Engineer: The target is a pentapeptide repeat protein from Microseira wollei: MLNNADLRNAQLDGVKLVIADLSNADLTHASWRKAKLMGAILRDSNLSGADLSYADLSDADLRNAKLVGAKLVGANLSAADLSGADLSGANLEGAELSDAKL

The starting nanobody, numbered sequentially along its chain, is: EVQLVESGGGQVETGGSLRLSCQASGSTSTLRLYAWFRQRPGKEREFVATITILRGSITYGSSVKGRFTISRDNAKSTVYLQMNSLKPEDTAVYYCYAQLRDGVSWGQGTQVTVSS

Modelled complex:
Amino acid sequence: MLNNADLRNAQLDGVKLVIADLSNADLTHASWRKAKLMGAILRDSNLSGADLSYADLSDADLRNAKLVGAKLVGANLSAADLSGADLSGANLEGAELSDAKL
Amino acid sequence: EVQLVESGGGQVETGGSLRLSCQASGSTSTLRLYAWFRQRPGKEREFVATITILRGSITYGSSVKGRFTISRDNAKSTVYLQMNSLKPEDTAVYYCYAQLRDGVSWGQGTQVTVSS
């Protein structure tokens, strides 16, 4: 799996990482446009400055994730757990947040 | 902790069907989702299907979409994989997987063999 991975600036648009373990990963400034991340484990990850526009993050575990300045435009965050996440400066325009925990 | 025990594997001819079951026990209130993975001979373990506990949201791997159906029974803490239209390429050890609030659990695997 990809826990503790260093994927800074990675180009991951459209990748399928359903239920992948990305806990504690450094994903700063990575591009994840339209990625399939349903059920992914992103607990304690750093997604600051990442582009997650139109990604499917439904049911993802984002507890304590850093999402500072992240682009989440049109992202599906339904049922995601964002407890303790830092969303300072994040762009959530058009994001789906049904049943999400904040 | 959650323990997972798979059953239902075996041998079947091409075009046949099998139904796998996996029963979870232990701290099952912490379950977030179930999944099935498989490891074909000489290949890395690959994703097959997943279903979430809260919303029942389902995703399939591209090689099995349309042929396999995942389902769950939350009261029995059990996940199922109905495998139809089986091909020799589906021969693998199939693993049950569960995400928990604070970890993951894997089953020991069950062999599925699809003969020509």

Analyst: All the structures and binding changes here are computed, not measured.

Engineer: What does Thr52His/Arg101Tyr/Val104Phe do? Thr52 in CDR2 rests on target Asp59. In CDR3, Arg101's backbone hydrogen-bonds to target Arg43 and Arg63, and Val104 grazes target Ile41.

Analyst: It is predicted to weaken binding sharply, with no reliable pose. Three new rings may crowd the interface.

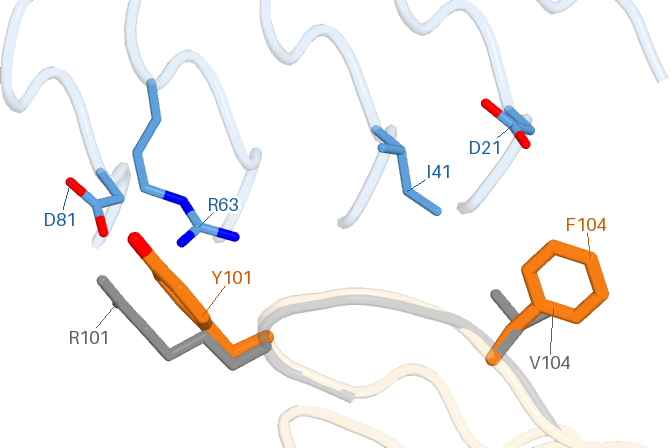
Arg101Tyr/Val104Phe overlaid on the earlier pose near target Ile41 and Arg63, with old side chains gray, new ones orange and target residues blue. In every panel, a dashed line is a polar contact in that particular model; only those that persist from model to model count as bonds in the text.

Engineer: And Arg32Lys/Thr52Tyr/Tyr97Met? Arg32 in CDR1 hydrogen-bonds to target Asp59's backbone, Thr52 touches the same residue, and Tyr97 in CDR3 lies against target Ile19.

Analyst: Binding is predicted to weaken greatly, and the pose is uncertain. Both mutants put a ring at 52, where space may be tight.

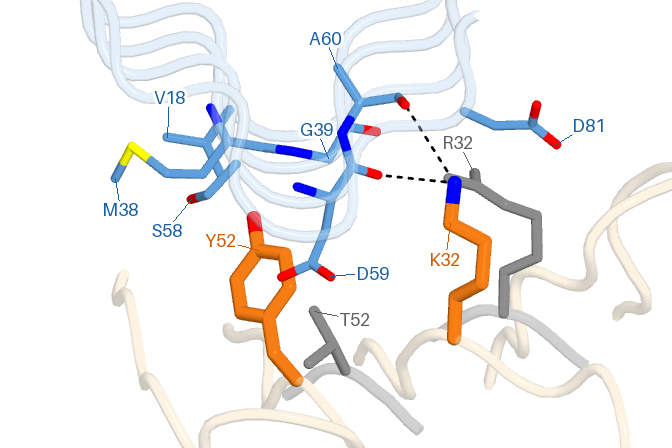
Thr52Tyr/Arg32Lys near target Met38 and Asp59.

Engineer: What about Tyr97His/Gln99Ile/Val104Ala? Tyr97 meets target Ile19, Val104 brushes target Ile41, and Gln99 in CDR3 touches Ile41 and hydrogen-bonds to target Gly39's backbone.

Analyst: This is predicted to weaken binding, without a dependable pose. Isoleucine's side chain cannot hydrogen-bond, which may contribute.

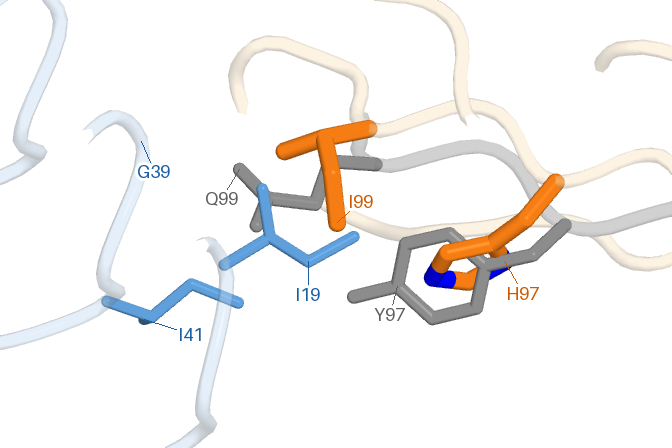
Gln99Ile/Tyr97His beside target Ile19, Gly39 and Ile41.

Engineer: Leu33Tyr/Tyr97Leu/Arg101Tyr? Leu33 in CDR1 and Tyr97 both contact target Ile19, while Arg101 lies against target Arg63.

Analyst: The prediction is much weaker binding. The nanobody cannot be placed reliably, so contacts offer no explanation.

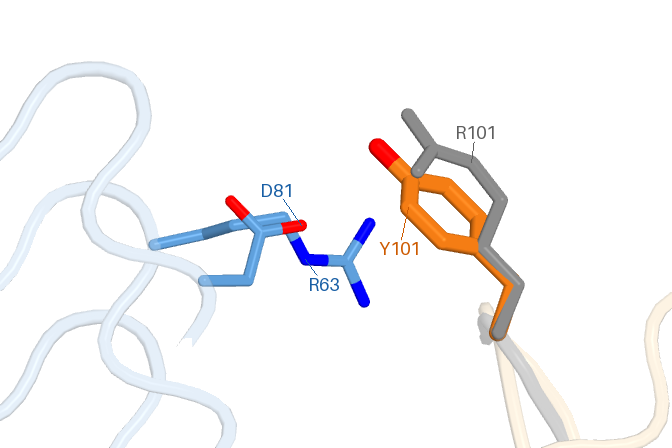
Arg101Tyr overlaid on the earlier pose near target Arg63 and Asp81.

Engineer: How does Tyr97Phe/Gln99Leu/Gly103Asn fare? Tyr97 touches target Ile19, Gln99 bonds to target Gly39, and Gly103 has no lasting contact.

Analyst: It is predicted to weaken binding severely, again with an uncertain pose. Leucine also removes the hydrogen-bond donor at 99, a possible cost.

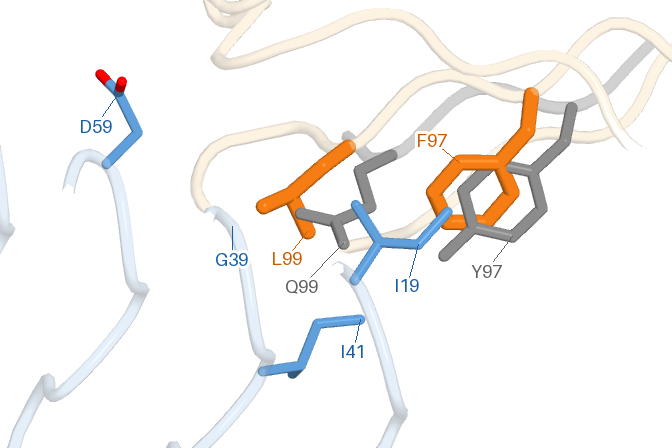
Gln99Leu/Tyr97Phe near target Ile19, Gly39 and Ile41.

Engineer: And Leu33Trp/Gln99Trp/Arg101Tyr, at the contacts with target Ile19, Gly39 and Arg63 respectively?

Analyst: Far weaker binding is predicted, and no trustworthy pose emerges. The added bulk may not fit. The starting sequence remains the working design.

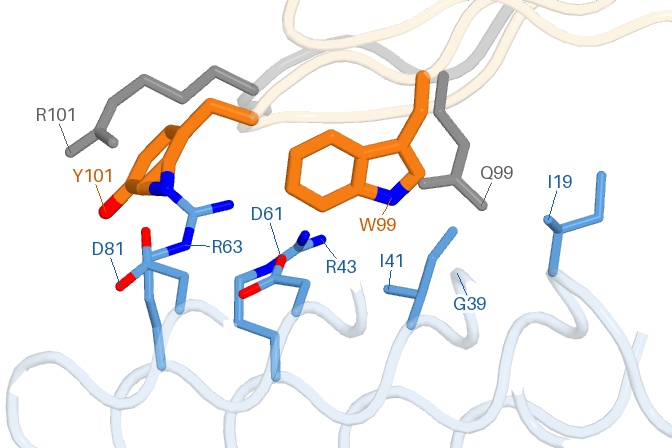
Arg101Tyr/Gln99Trp near target Gly39, Ile41 and Arg63.

Engineer: What of Ser57Ala/Thr59Glu/Gln99Asn? In CDR2, Ser57 skims target Met38 and Asp59, and Thr59 sits on target Val18. Gln99 bonds to target Gly39.

Analyst: This is predicted to strengthen binding and becomes the working design. Glu59 touches target Met38 as well as Val18, though it nears the like-charged Asp56. The binder's Arg55 gains a hydrogen bond to target Ser58 and a salt bridge to target Asp59. Asn99 keeps Ile41 but loses Gly39, so the CDR2 gains plausibly outweigh that loss.

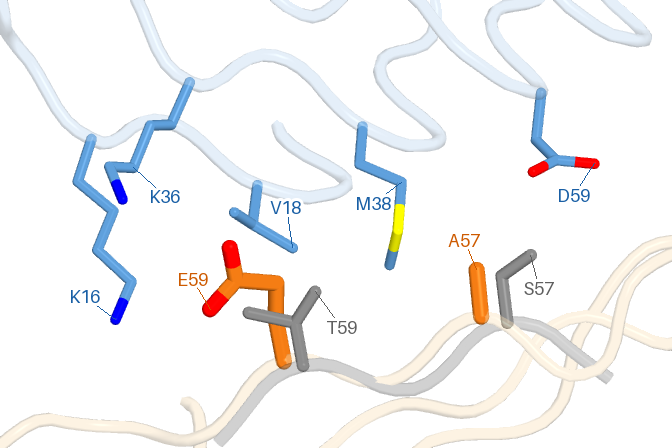
Thr59Glu/Ser57Ala near target Lys16, Val18 and Met38.

Engineer: From there, Arg32Lys/Asn99Arg/Val104Ile? Arg32 contacts target Asp59 and Asp61, Asn99 touches target Ile41, and Val104 has no stable partner.

Analyst: Binding is predicted to strengthen, and all three edits carry forward. Arg99 hydrogen-bonds to the backbones of target Ile19 and Gly39 while still lying on Ile41. Its reach and multiple donors probably help, since Lys32 loses the old contacts and approaches the like-charged target Lys101, and Ile104 makes no lasting contact.

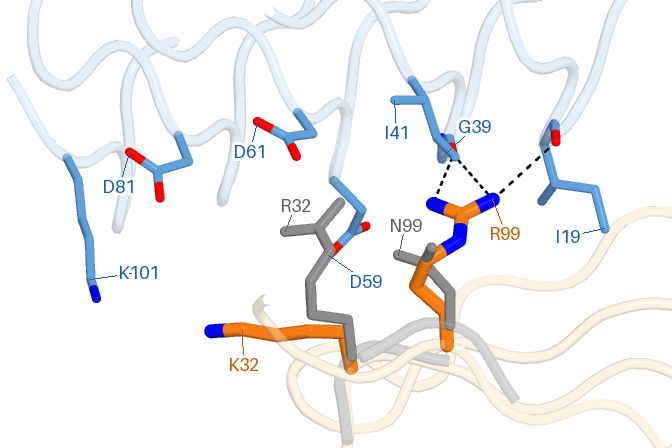
Asn99Arg/Arg32Lys near target Ile19, Gly39, Asp59 and Lys101.

Engineer: What about Ala57Ser/Glu59Thr/Arg99Gln? Ala57 now rests on target Met38, Glu59 forms a salt bridge with target Lys16, and Arg99 has its two backbone bonds.

Analyst: These reversions are predicted to weaken binding greatly. Thr59 keeps only target Val18, Ser57 only grazes the surface, and Gln99 loses the Ile19 bond. The binder's Arg55 also loses its bonds to target Ser58 and Asp59, and Tyr60 its backbone bond to target Lys16. That thinner polar network likely explains the drop.

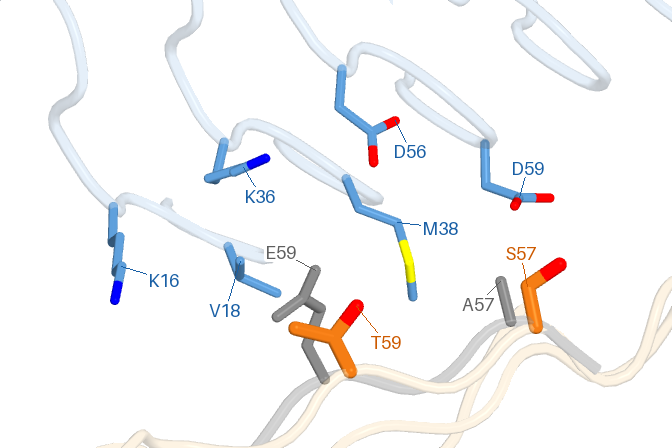
Glu59Thr/Ala57Ser near target Lys16, Val18 and Met38.

Engineer: Leu33Phe/Leu54Tyr/Glu59Gln? Leu33 touches target Ile19, Leu54 in CDR2 touches target Asp99, and Glu59 pairs with target Lys16.

Analyst: Much weaker binding is predicted, with the pose in doubt. Neutral glutamine cannot form the salt bridge, though either new ring could also be responsible.

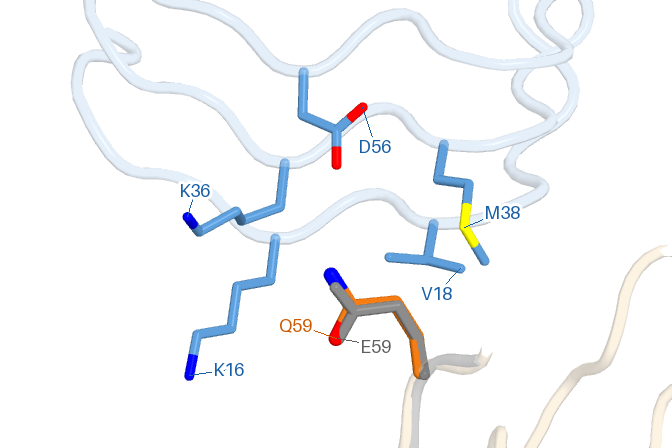
Glu59Gln near target Lys16, Lys36 and Met38.

Engineer: And Thr52Asn/Tyr97Trp/Arg99Phe? Thr52 meets target Asp59, Tyr97 now only brushes target Ile19, and Arg99 bonds to the target's backbone.

Analyst: It is predicted to weaken binding heavily, leaving no credible pose. Phenylalanine cannot replace arginine's hydrogen bonds, which may be part of the cause.

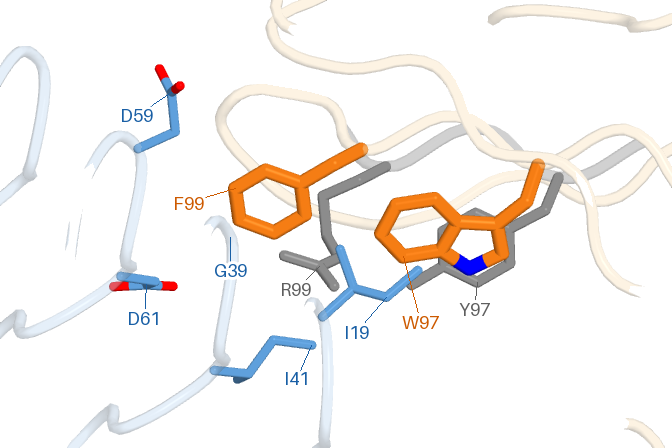
Arg99Phe/Tyr97Trp near target Ile19, Gly39 and Ile41.

Engineer: How about Ile58Trp/Tyr97Ala/Arg101His? Ile58 in CDR2 grazes target Met38, Tyr97 grazes target Ile19, and Arg101 bonds through its backbone to target Arg63 while sitting near target Lys101.

Analyst: This mutant is predicted to strengthen binding and takes over as the working design. His101 keeps the backbone bond and adds another hydrogen bond to Arg63. Being mostly neutral, it probably eases repulsion too. Trp58 and Ala97 make only light contact, but the packing shifts: the binder's Lys32, Leu33 and Thr50 gain target Asp59, Met38 and Val18 respectively. Phe47 and Thr50 leave target Ile19, and Thr52 leaves target Asp59.

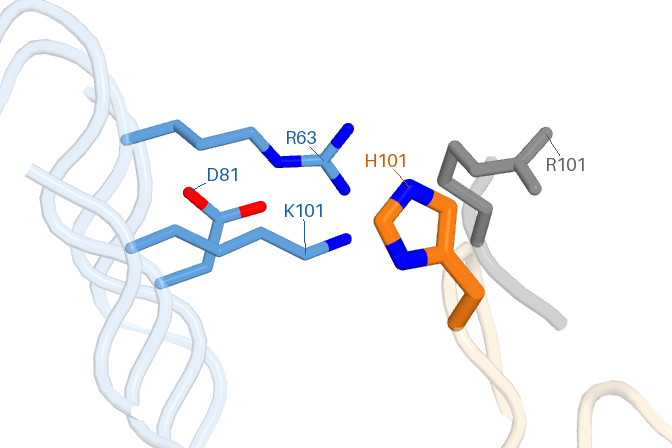
Arg101His near target Arg63, Asp81 and Lys101.

Engineer: Then Ala97Tyr/Arg99Asn/His101Arg? Ala97 skims target Ile19, Arg99 now bonds to the backbones of target Gly39 and Asp59, and His101 bonds twice to target Arg63.

Analyst: Binding is predicted to weaken sharply. Tyr97 settles on Ile19 and the earlier packing returns, but Asn99 merely brushes target Ile41 and Arg101 keeps only its backbone bond. The lost hydrogen bonds are a likely cause.

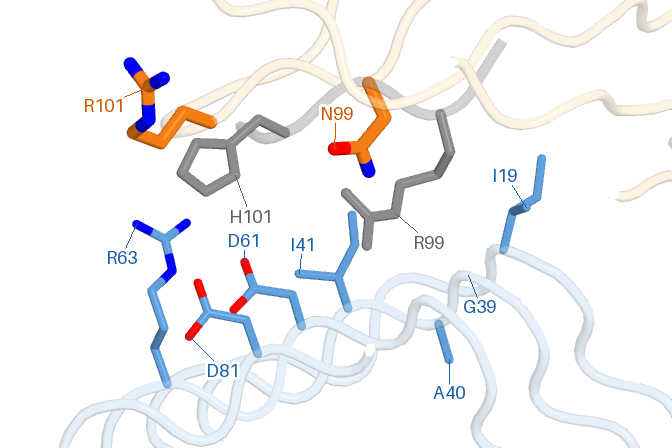
Arg99Asn/His101Arg near target Gly39, Ile41 and Arg63.

Engineer: And Trp58Ile/Arg99Asn/His101Arg, which keeps Ala97 and instead changes the residue grazing target Met38?

Analyst: Again it is predicted to weaken binding greatly. Ile58 grazes Met38 as before, and Asn99 bonds to target Gly39 but not Asp59. Arg101 gains a salt bridge to target Asp81, yet sits near the positive Arg63 and Lys101. Both mutants point to the shared edits at 99 and 101, without separating them.

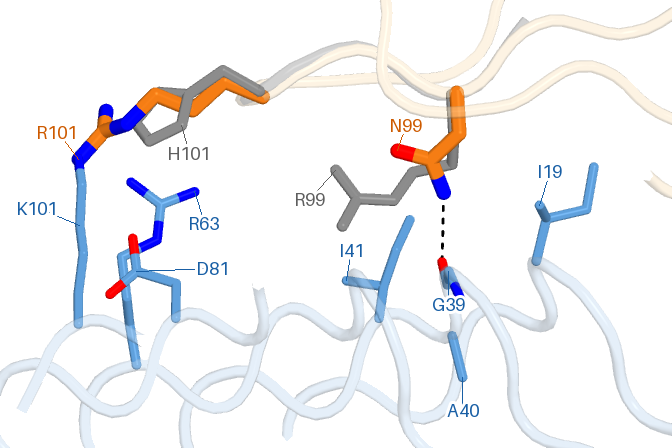
Arg99Asn/His101Arg near target Gly39, Arg63, Asp81 and Lys101.

Engineer: What does Lys32Arg/Thr50Arg/Arg99Leu do? Lys32 touches target Asp59, Thr50 in CDR2 lies on target Val18 and Met38, and Arg99 spans target Ile19, Gly39 and Ile41.

Analyst: Far weaker binding is predicted, with no reliable pose. Leu99 has no side-chain donors, and Arg50 may push a charge into a nonpolar patch.

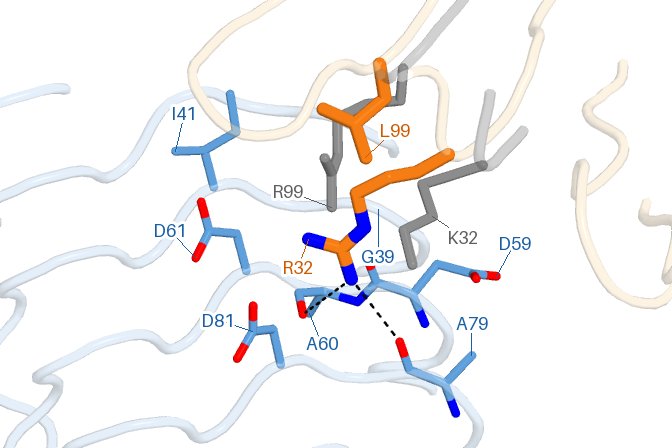
Arg99Leu/Lys32Arg near target Gly39, Ile41 and Asp59.

Engineer: Lys32Asn/Leu33Val/Glu59Thr? Lys32 meets target Asp59, Leu33 covers target Ile19 and Met38, and Glu59 now pairs with both target Lys16 and Lys36.

Analyst: That is predicted to weaken binding. Asn32 keeps its contact, Val33 trades Met38 for Asp59, and the framework's Trp106 leaves Ile19. Thr59 still touches target Lys36 and Met38 but forms neither salt bridge, probably a major cost.

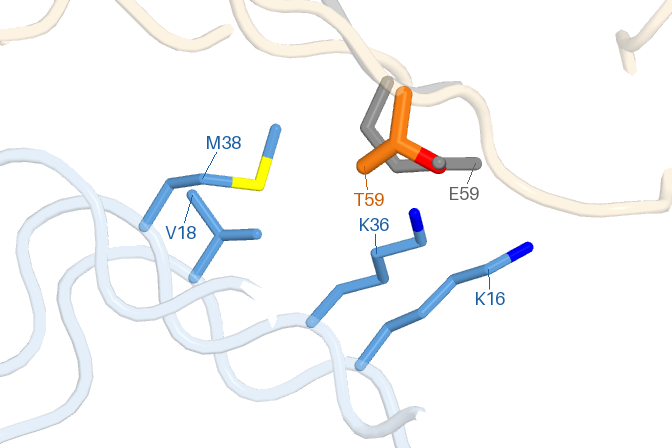
Glu59Thr near target Lys16, Lys36 and Met38.

Engineer: And Leu33Pro/Leu54Lys/Arg55Lys? Leu33 covers target Ile19 and Met38, Leu54 touches target Asp99, and Arg55 pairs with that aspartate while resting on target Ser78.

Analyst: It is predicted to weaken binding greatly. Lys54 takes over the salt bridge, but Lys55 has no stable contact and Pro33 touches only target Asp59. Trp106 also loses target Ile19, and Glu59 its bridge to target Lys36. A relocated charge pair apparently cannot offset those losses.

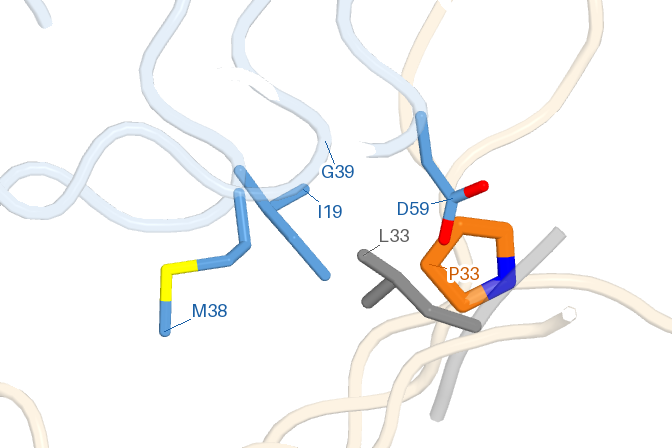
Leu33Pro near target Ile19, Met38 and Asp59.

Engineer: What about Thr50Ser/Asp102Ser/Ile104Met? Thr50 lies on target Val18 and Met38, Asp102 in CDR3 forms a salt bridge with target Arg63, and Ile104 now contacts target Ile19 and Ile41.

Analyst: Binding is predicted to weaken substantially. Met104 keeps both contacts, but the serines only skim the target. The salt bridge goes, along with His101's extra bond to Arg63 and Leu54's contact with target Asp99. That suggests the shortened side chains are the problem.

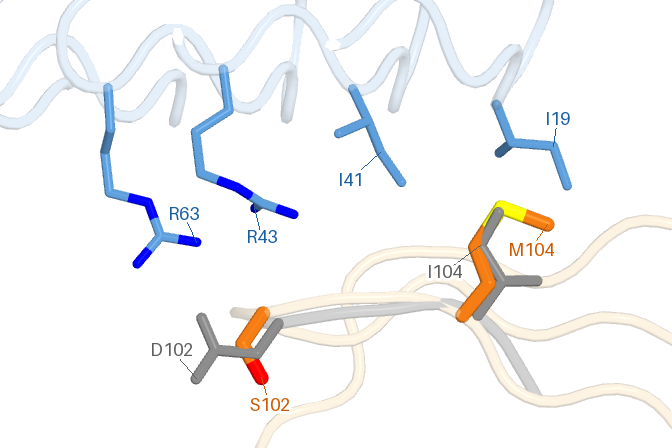
Ile104Met/Asp102Ser near target Ile19, Ile41 and Arg63.

Engineer: Which design comes out best?

Analyst: The working design, carrying Arg32Lys/Ser57Ala/Ile58Trp/Thr59Glu/Tyr97Ala/Gln99Arg/Arg101His/Val104Ile. It has a confident pose and is predicted to bind far more strongly than the start: EVQLVESGGGQVETGGSLRLSCQASGSTSTLKLYAWFRQRPGKEREFVATITILRGAWEYGSSVKGRFTISRDNAKSTVYLQMNSLKPEDTAVYYCAARLHDGISWGQGTQVTVSS

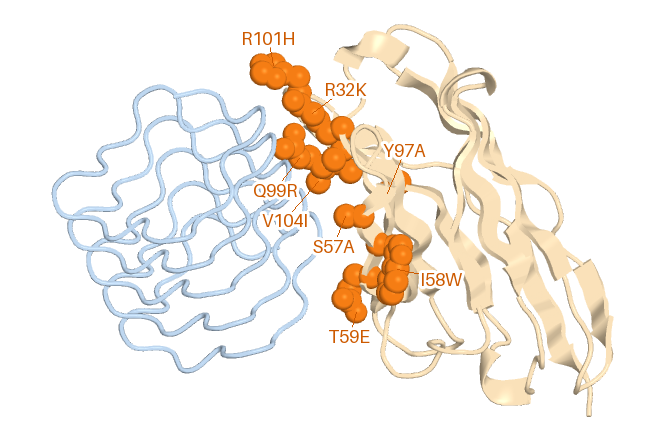
The final complex, with the target pale blue, the binder pale orange and side chains that differ from the start as orange spheres.

Engineer: So what does this target want from a binder?

Analyst: The predictions favor nonpolar cover for target Val18, Ile19, Met38 and Ile41, supplied by the binder's Leu33, Phe37, Phe47, Thr50, Ile104 and Trp106. They favor a long hydrogen-bond donor at binder position 99, with arginine reaching the target's backbone at Gly39 and Asp59.

Around that patch they favor matched charges: Glu59 for target Lys16 and Lys36, Arg55 for target Asp99, and Asp102 for target Arg63, with a mostly neutral His101 alongside.

They disfavor hydrophobic residues at 99, rings at 33 or 52, tyrosine at 101, and removing the acids at 59 or 102. Every mutant changes three positions, so these preferences are inferred from combinations.